# Mutating a nanobody against ribosomal protein bS6

The target was the small ribosomal subunit protein bS6 from Parafilimonas, or possibly one domain of it: MNNYELMVIFTPVLSDDEFKAVQKKYADFVTENEGSVVHSNPWGLKSLAYPIQKKTTGIYWVLEYSAPSSFNEKLKIQLLRDEQVLRHLVTALDKYAVEYNAKKRSGVPTGIEKVEG

The starting binder was a 116-residue nanobody: EVQLVESGGGQVETGGSLRLSCQASGSTFSIRYMAWFRQRPGKEREFVATIPRSSDTTTYGSSVKGRFTISRDNAKSTVYLQMNSLKPEDTAVYYCYALFRDDDSWGQGTQVTVSS

Co-folded model of the target and the binder:
């Protein structure tokens, strides 16, 4: 079991009901494949260049999850086949990143200088 | 290049109606979707409605579903937003939006103000 962060950029012409549905679709896909969702963070409509080189306007969603390492191949296939998905990125998280993310969500002051990228 | 020009904004009372228009000019053949977004005072820009160029399948934000209707006239490269049963919460700048395969374009926006 490893910890990961998925960032998905969906088409900007995605309704709020459709956005809820695709979040549930992929969260359910994680749990159906022996994984667990740690945190779901809908960023909403953004136009960012980082971490993806080209500036992309879309509906941004970040999912922290744990799963067997073999799961990510299945996940990538589903994302590549999804017409609503413009781009995605899966990043492995070490335990320090997981602990930092958990503290940040709970409101506990970290005292640690933020790291970007 | 595509230019989008909105019109039809203005002031209306609660329960009233307005019809917005957005005319696209330039390389309009490449447009995949036309859409309306809005930005309410102090809020982020939010999705309102969309219509694909090649289909009649329309999609709406939950706050406007049943009250707003998006339609198009492909011959005029124009999209419309019929807004009925307007509420003060619908007060916003409304933006026309065109989505291409790899790019997008925004209009300048038109103000809609709904008085109580």
């Amino acid at each position: 079991m490893n910890n990961y962060e998925l960032m998905v950029i969906f088409t900007p012409v995605l309704s709020d009901d459709e956005f809820k549905a695709v979040q549930k679709k992929y969260a359910d896909f994680v749990t159906e494949n022996e994984g667990s969702v740690v945190h779901s963070n809908p960023w909403g409509l953004k136009s960012l260049a980082y971490p993806i080189q080209k500036k992309t306007t879309g509906i941004y969603w970040v999912l922290e999850y744990s799963a067997p390492s073999s799961f990510n191949e299945k996940l990538k296939i589903q994302l590549l086949r999804d017409e609503q998905v413009l781009r995605h990125l899966v990043t492995a998280l070490d335990k320090y990143a997981v602990e930092y993310n958990a503290k940040k969500r709970s409101g506990v002051p970290t005292g640690i200088e933020k790291v970007e990228g | 290049e595509v230019q989008l020009v909105e019109s039809g904004g203005g002031q209306v009372e609660t329960g009233g109606s307005l019809r917005l228009s957005c005319q696209a000019s330039g390389s309009t053949f490449s447009i995949r979707y036309m859409a309306w977004f809005r930005q309410r005072p102090g809020k982020e820009r939010e999705f309102v409605a969309t219509i694909p160029r090649s289909s009649d399948t329309t999609t709406y934000g939950s706050s406007v579903k049943g009250r707003f209707t998006i339609s198009r006239d492909n011959a005029k490269s124009t999209v419309y937003l019929q807004m009925n049963s307007l509420k003060p919460e619908d007060t916003a700048v409304y933006y026309c939006y065109a989505l291409f395969r790899d790019d997008d374009s925004w209009g300048q926006g038109t103000q809609v103000t709904v008085s109580s």

The site combined the target's T11–S15 loop and adjoining D16–E18 helix, its Q53–T56 loop, and strand residues L45, K46, T57 and L86. Nanobody residues are numbered sequentially here, without an antibody scheme. At the start, binder Y33, F37, F47, T50, Y97 and L99 covered the largely hydrophobic stretch around target P12 and V13. Binder E44 and K65 formed salt bridges with target K46 and D17, while binder S62 and D104 hydrogen-bonded to target D16 and T57, respectively.

All structures and binding outcomes described here were computed, not measured. Each step was made on the best design so far, called the reference.

## Step 1: T50S/T59I/L99D

In CDR2, T50 lay against target V13 and T59 grazed target S15 and E18; in CDR3, L99 covered target P12 and V13. Computed binding fell sharply, and the variant had no reliable pose. Placing aspartate against a hydrophobic patch was a plausible cause, although the CDR2 mutations could have contributed.

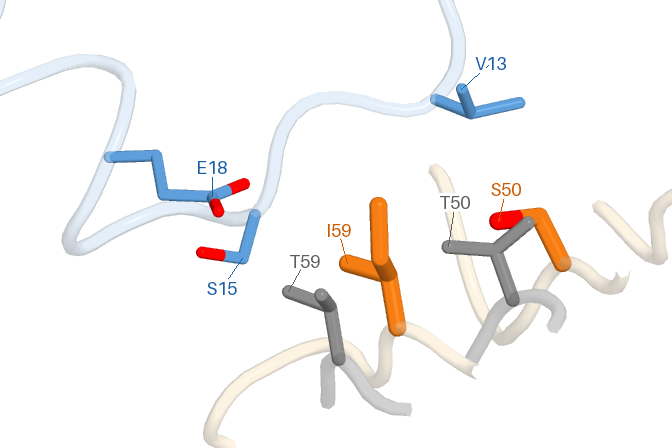
T59I and T50S near target V13, S15 and E18, with old side chains in gray, new ones in orange and target residues in blue. Only one of the repeated predictions is pictured each time, with dashes for its possible hydrogen bonds; the discussion ignores those that don't recur across predictions.

## Step 2: R101K/D103G

Neither CDR3 residue had a lasting contact with the target. The variant was predicted to bind better and became the reference. K101 and F100 now made backbone hydrogen bonds to target K55, G103 paired backbone to backbone with target Q53, and L99 and D104 leaned on K55. Binder T50 lost target V13. Glycine's flexibility may have let CDR3 settle along the target loop, but its effect was not separated from that of R101K.

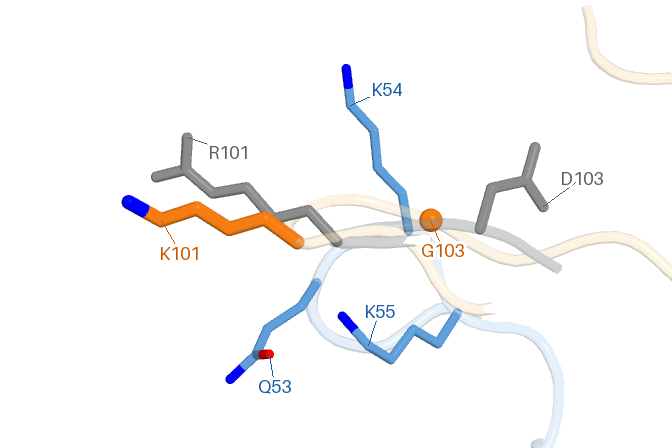
D103G and R101K beside target Q53, K54 and K55.

## Step 3: Y33K/L99W/F100L

Y33 in CDR1 no longer touched the target consistently. L99 rested on target V13 and K55, and F100 made a backbone hydrogen bond to K55. Computed binding went up, and all three mutations were carried forward.

W99 spanned target T11, P12, K55 and L86, L100 kept the backbone bond, and K33 only brushed target V13. Binder G103 gained a backbone bond to K55 as K101 lost its own. The broad indole ring, bridging both target loops, was the likeliest source of the gain, though it was not tested alone.

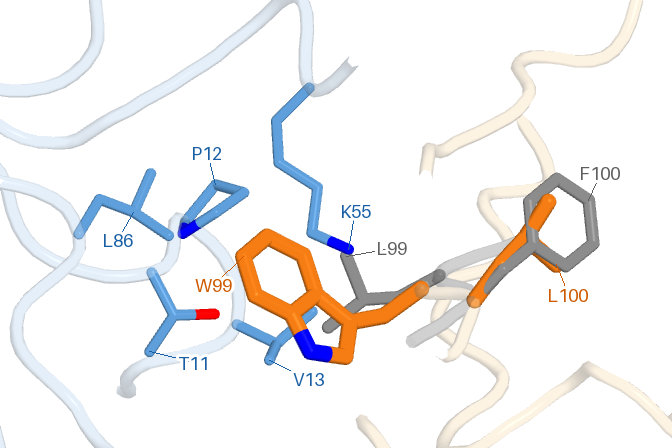
L99W and F100L with target T11, P12, V13, K55 and L86.

## Step 4: Y97N/D102E

Y97, at the base of CDR3, covered target P12 and V13, while D102 lay against target K54 and formed a salt bridge with it. The pair was predicted to bind much worse, with no dependable placement on the target. Glutamate preserved the charge, so suspicion fell mainly on replacing an aromatic ring with a small polar amide.

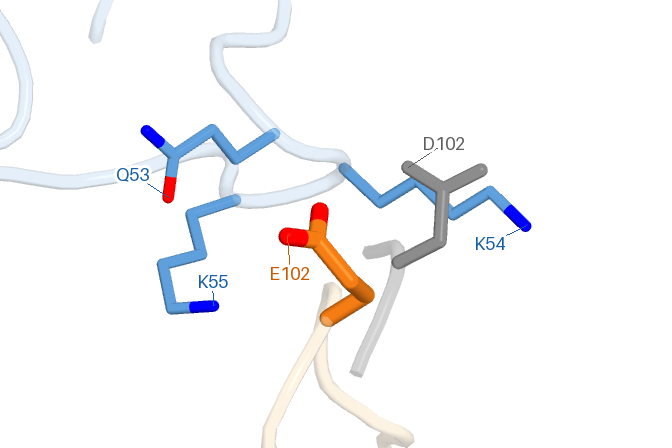
D102E near target Q53, K54 and K55.

## Step 5: T59S/Y97N/G103Y

T59 touched target E18, Y97 sat on target P12 and V13, and G103 made its backbone bond to target K55. Computed binding dropped steeply, and no clear pose emerged. Y97N was shared with step 4, but a tyrosine crowding the loop at position 103 could also have been responsible.

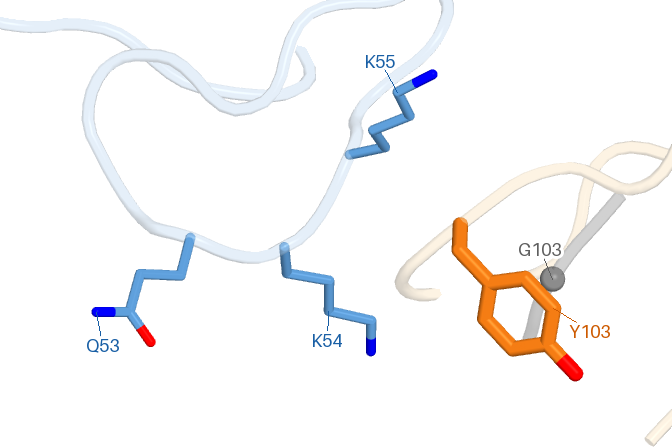
G103Y near target Q53, K54 and K55.

## Step 6: W99E/K101A/D102G

W99 filled the space among target T11, P12, K55 and L86; K101 skimmed target K55, and D102 paired with target K54. The model predicted far worse binding. E99 offered only a hydrogen bond to T11, A101 had no stable contact, and G102 hardly reached the target. Binder L100 lost its bond to K55, and D104 loosened on target T56. As in step 1, an acid at position 99 probably suited the nonpolar surface poorly.

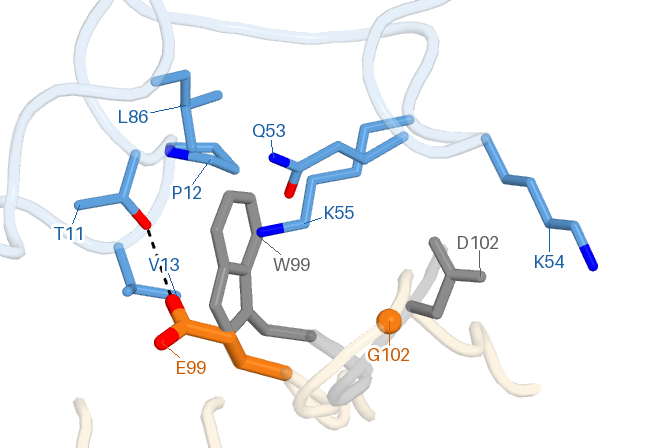
W99E and D102G with target T11, P12, V13, Q53, K54, K55 and L86.

## Step 7: K101W/G103D/D104E

K101 lightly touched target K55, to which G103 made a backbone bond. D104 rested on target K55 and T56, hydrogen-bonding to the latter. Computed binding went down by a wide margin. W101 gained a backbone bond to K55 and reached target E83, and E104 kept the T56 bonds, but D103 lost the glycine's bond. Binder W99 also traded target L86 for V13, suggesting that the altered loop sat differently.

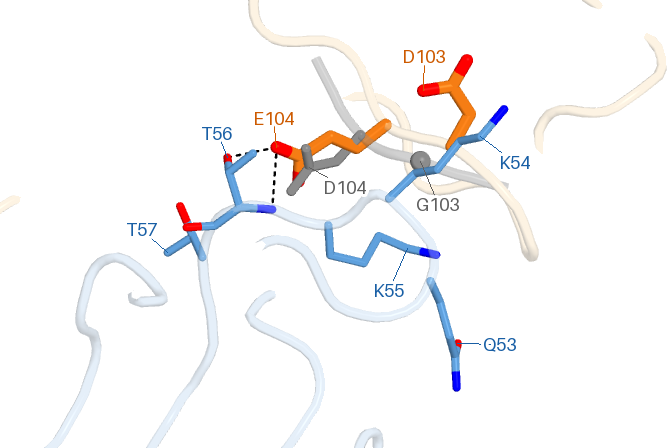
D104E and G103D along target Q53 to T57.

## Step 8: L100S/D102E/G103P

L100 and G103 both made backbone bonds to target K55, and D102 held the salt bridge to target K54. This variant was predicted to bind worse. S100 kept its bond, and E102 kept the salt bridge while adding a backbone bond to K55. P103 lay against K54 but lost the K55 bond, and binder D104 no longer nestled against target T56. Proline's rigid backbone, which lacks an amide hydrogen, may have fitted this turn less well.

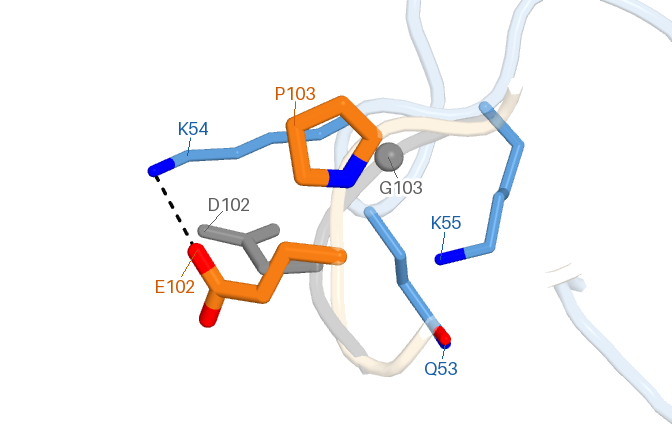
D102E and G103P beside target Q53, K54 and K55.

## Step 9: K33D/T50N/T59V

K33 and T50 were at the fringe of target V13, and T59 lay on target E18. Computed binding fell heavily, leaving no trustworthy pose. Such modest contacts did not readily explain the loss, though an acid and an amide may have been poor neighbours for the valine.

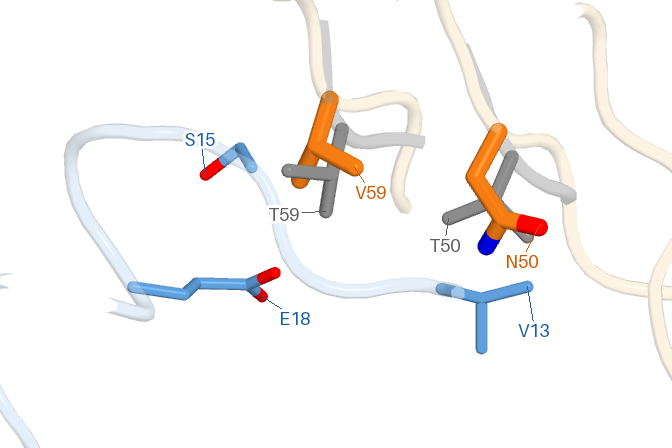
T59V and T50N near target V13, S15 and E18.

## Step 10: R32D/R53W

Neither binder arginine, R32 in CDR1 or R53 in CDR2, made a persistent contact with the target. Computed binding went up, and this variant became the reference. D32 and W53 also stayed clear of the target, so contacts did not account for the gain. An indirect effect on loop shape or overall charge was possible.

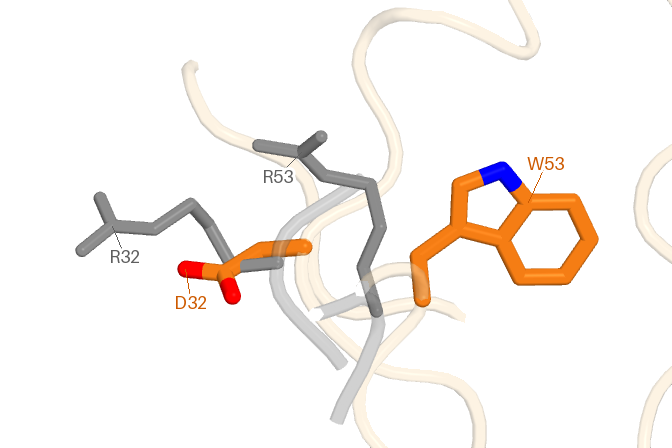
R32D and R53W, with no target residue close enough to be drawn.

## Step 11: P52S/D102F

P52 in CDR2 had no regular target contact, whereas D102 formed the salt bridge with target K54. Computed binding was essentially unchanged, so the reference stayed. S52 remained out of contact, and F102 only grazed target Q53 to K55. New backbone bonds, from binder K101 to K55 and from G103 to Q53, may have offset the missing salt bridge.

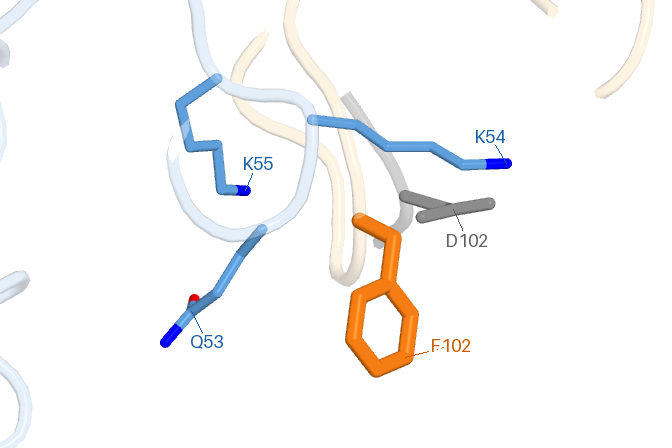
D102F, made together with P52S, beside target Q53, K54 and K55.

## Step 12: M34V/D102F

M34 in CDR1 did not engage the target, and D102 paired with target K54. The variant was predicted to bind about as well as the reference, which was retained. V34 made no contact and F102 very little. Binder G103 again bonded to target Q53, while T50 regained target V13 and K65 bridged to target D17. The K54 salt bridge appeared replaceable.

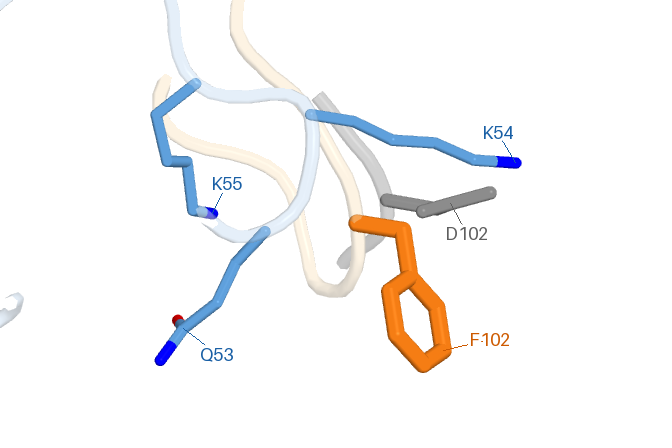
D102F, made together with M34V, beside target Q53, K54 and K55.

## Step 13: M34V/P52S/D102F

This step combined mutations at the non-contacting M34 and P52 with replacement of D102, the partner of target K54. Computed binding held level, and the reference stood. F102 now rested on target Q53, while V34 and S52 stayed off the interface. Binder W99 added target V13, and K101 bonded to target K55, apparently without net benefit.

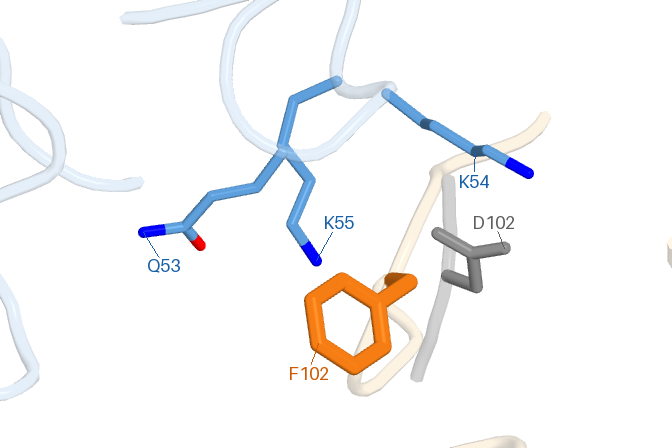
D102F, made together with M34V and P52S, beside target Q53, K54 and K55.

## Step 14: D56G/D102F

Binder D56 in CDR2 had no sustained target contact; D102 lay against target K54. No real change in binding was predicted, and neither mutation was kept. G56 stayed out of contact, F102 skimmed the target loop, and G103 bonded to target Q53. Across these backgrounds, position 102 did not seem to need its charge.

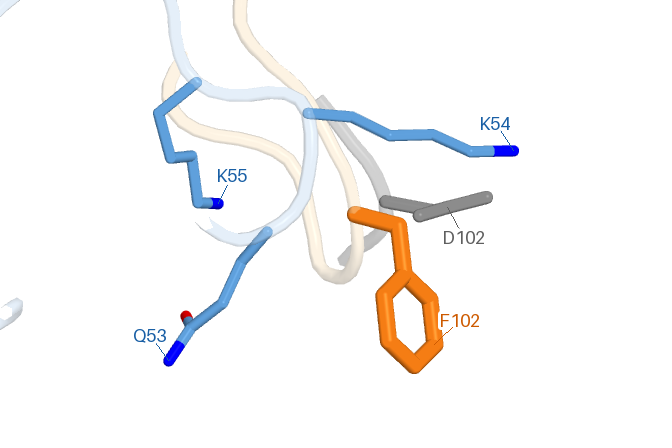
D102F, made together with D56G, beside target Q53, K54 and K55.

## Step 15: G103R/D104N

G103 made its backbone bond to target K55. D104 rested on target K55 and T56 and hydrogen-bonded to T56 and to the backbones of target T56 and T57. Computed binding went far down, and the pose became uncertain. Arginine brought bulk and positive charge toward target K54 and K55, while asparagine removed a carboxylate well suited to backbone amides. Either could have done the damage.

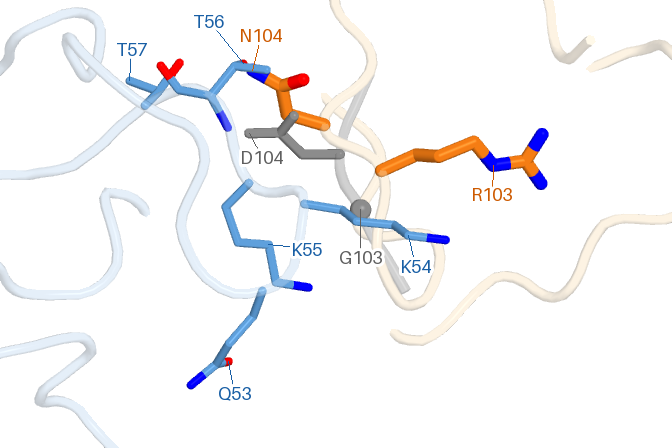
D104N and G103R, laid onto the earlier design's pose, along target Q53 to T57.

## Step 16: L100Y/D104E

L100 contributed a backbone bond to target K55, and D104 gripped target K55 to T57. The variant was predicted to bind substantially worse. Y100 kept its bond and E104 still bonded to target T56, but E104 and binder W106 both lacked the reference's hydrogen bonds to T57. Since an aromatic residue had been accommodated at position 100 earlier, glutamate's extra length was the likelier problem.

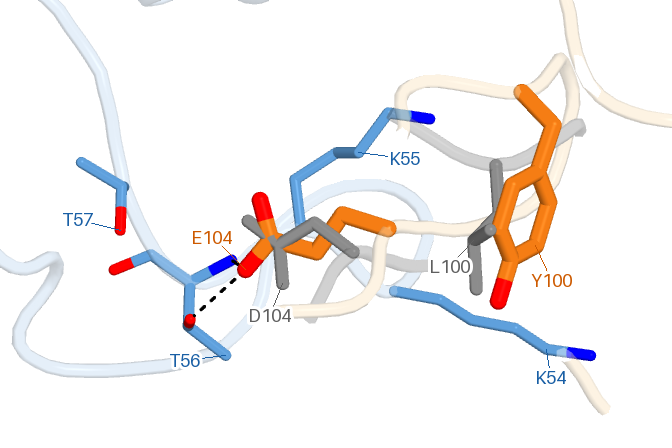
D104E and L100Y along target K54 to T57.

## Step 17: Y97N/G103F

Y97 covered target P12 and V13, and G103 bonded through its backbone to target K55. A large fall in computed binding followed, with no credible pose. Every variant carrying Y97N had behaved this way, pointing to a need for the ring, though added bulk at position 103 remained a competing explanation.

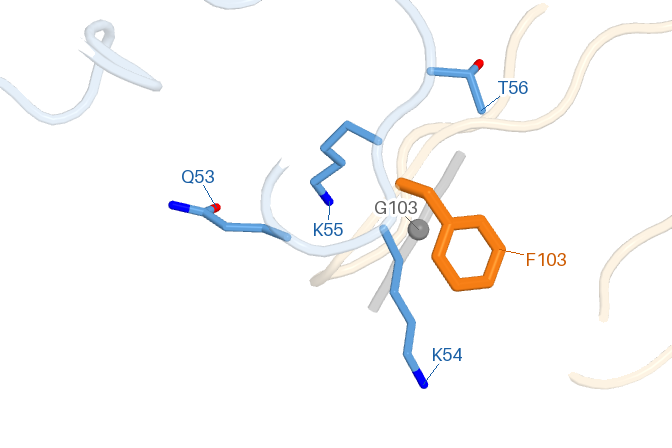
G103F, laid onto the earlier design's pose, near target Q53 to T56.

## Step 18: K101W/D102E/G103D

K101 glanced off target K55, D102 paired with target K54, and G103 made the backbone bond to K55. The combination was predicted to bind much worse. W101 and E102 made only faint contact and the salt bridge disappeared, although D103 kept the backbone bond. The D102F variants had tolerated losing that bridge, so a change in loop shape from K101W or G103D, both shared with step 7, seemed more likely.

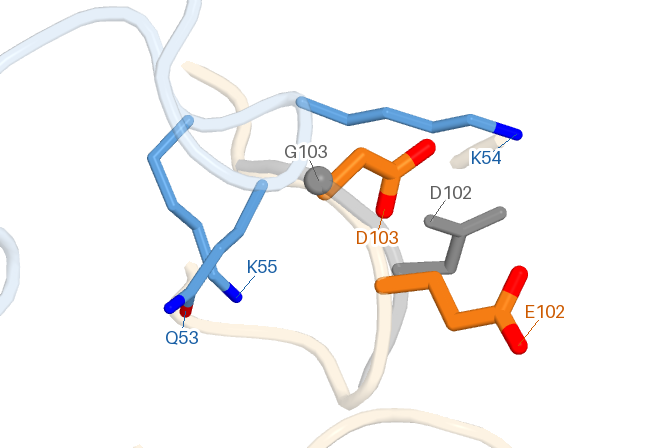
D102E and G103D beside target Q53, K54 and K55.

## Step 19: K33M/G103Q

K33 just reached target V13, and G103 held its backbone bond to target K55. Computed binding declined sharply. M33 made no lasting contact, and Q103 lost the bond and merely brushed target K54 and K55. Binder D102 let go of K54, although K101 gained a bond to K55. A side chain at position 103 had probably displaced the loop, but a contribution from K33M could not be excluded.

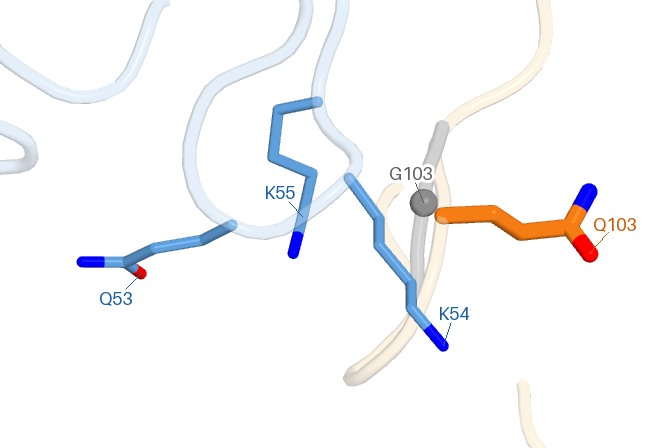
G103Q beside target Q53, K54 and K55.

## What this target wants from a binder

The best design came from step 10 and carried R32D/Y33K/R53W/L99W/F100L/R101K/D103G. It was predicted to bind far better than the start, with a confidently modelled interface.

Its sequence was: EVQLVESGGGQVETGGSLRLSCQASGSTFSIDKMAWFRQRPGKEREFVATIPWSSDTTTYGSSVKGRFTISRDNAKSTVYLQMNSLKPEDTAVYYCYAWLKDGDSWGQGTQVTVSS

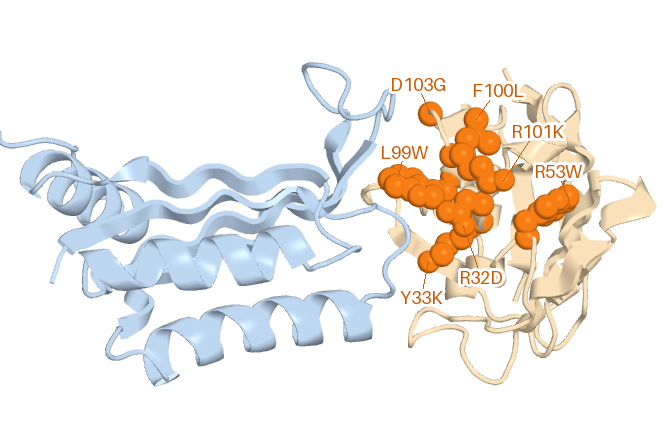
The whole final complex, with the target in pale blue, the binder in pale orange and side chains that differ from the start as orange spheres.

The predictions favored aromatic cover for the target's P12/V13 patch. Binder F37, F47 and Y97 supplied it, and W99 extended it to target T11, K55 and L86. Binder R45 on target L45 and S62 on target D16 supported the edges. These framework residues were never varied.

Along target K54 to T57, the predictions favored a close-fitting CDR3: backbone bonds from L100 and G103 to K55, no side chain at position 103, and a short aspartate at 104 bonding to T56 and T57, with W106 alongside. Position 102 accepted either aspartate or phenylalanine. D32 and W53 came with a predicted gain that contacts did not explain.

The changes to avoid, by these predictions, were an acid at binder position 99, asparagine at 97, replacement of G103, and lengthening or neutralizing D104. Variants that altered T50 and T59 together also fared poorly. Because every step combined mutations, these preferences remained inferences from recurring patterns.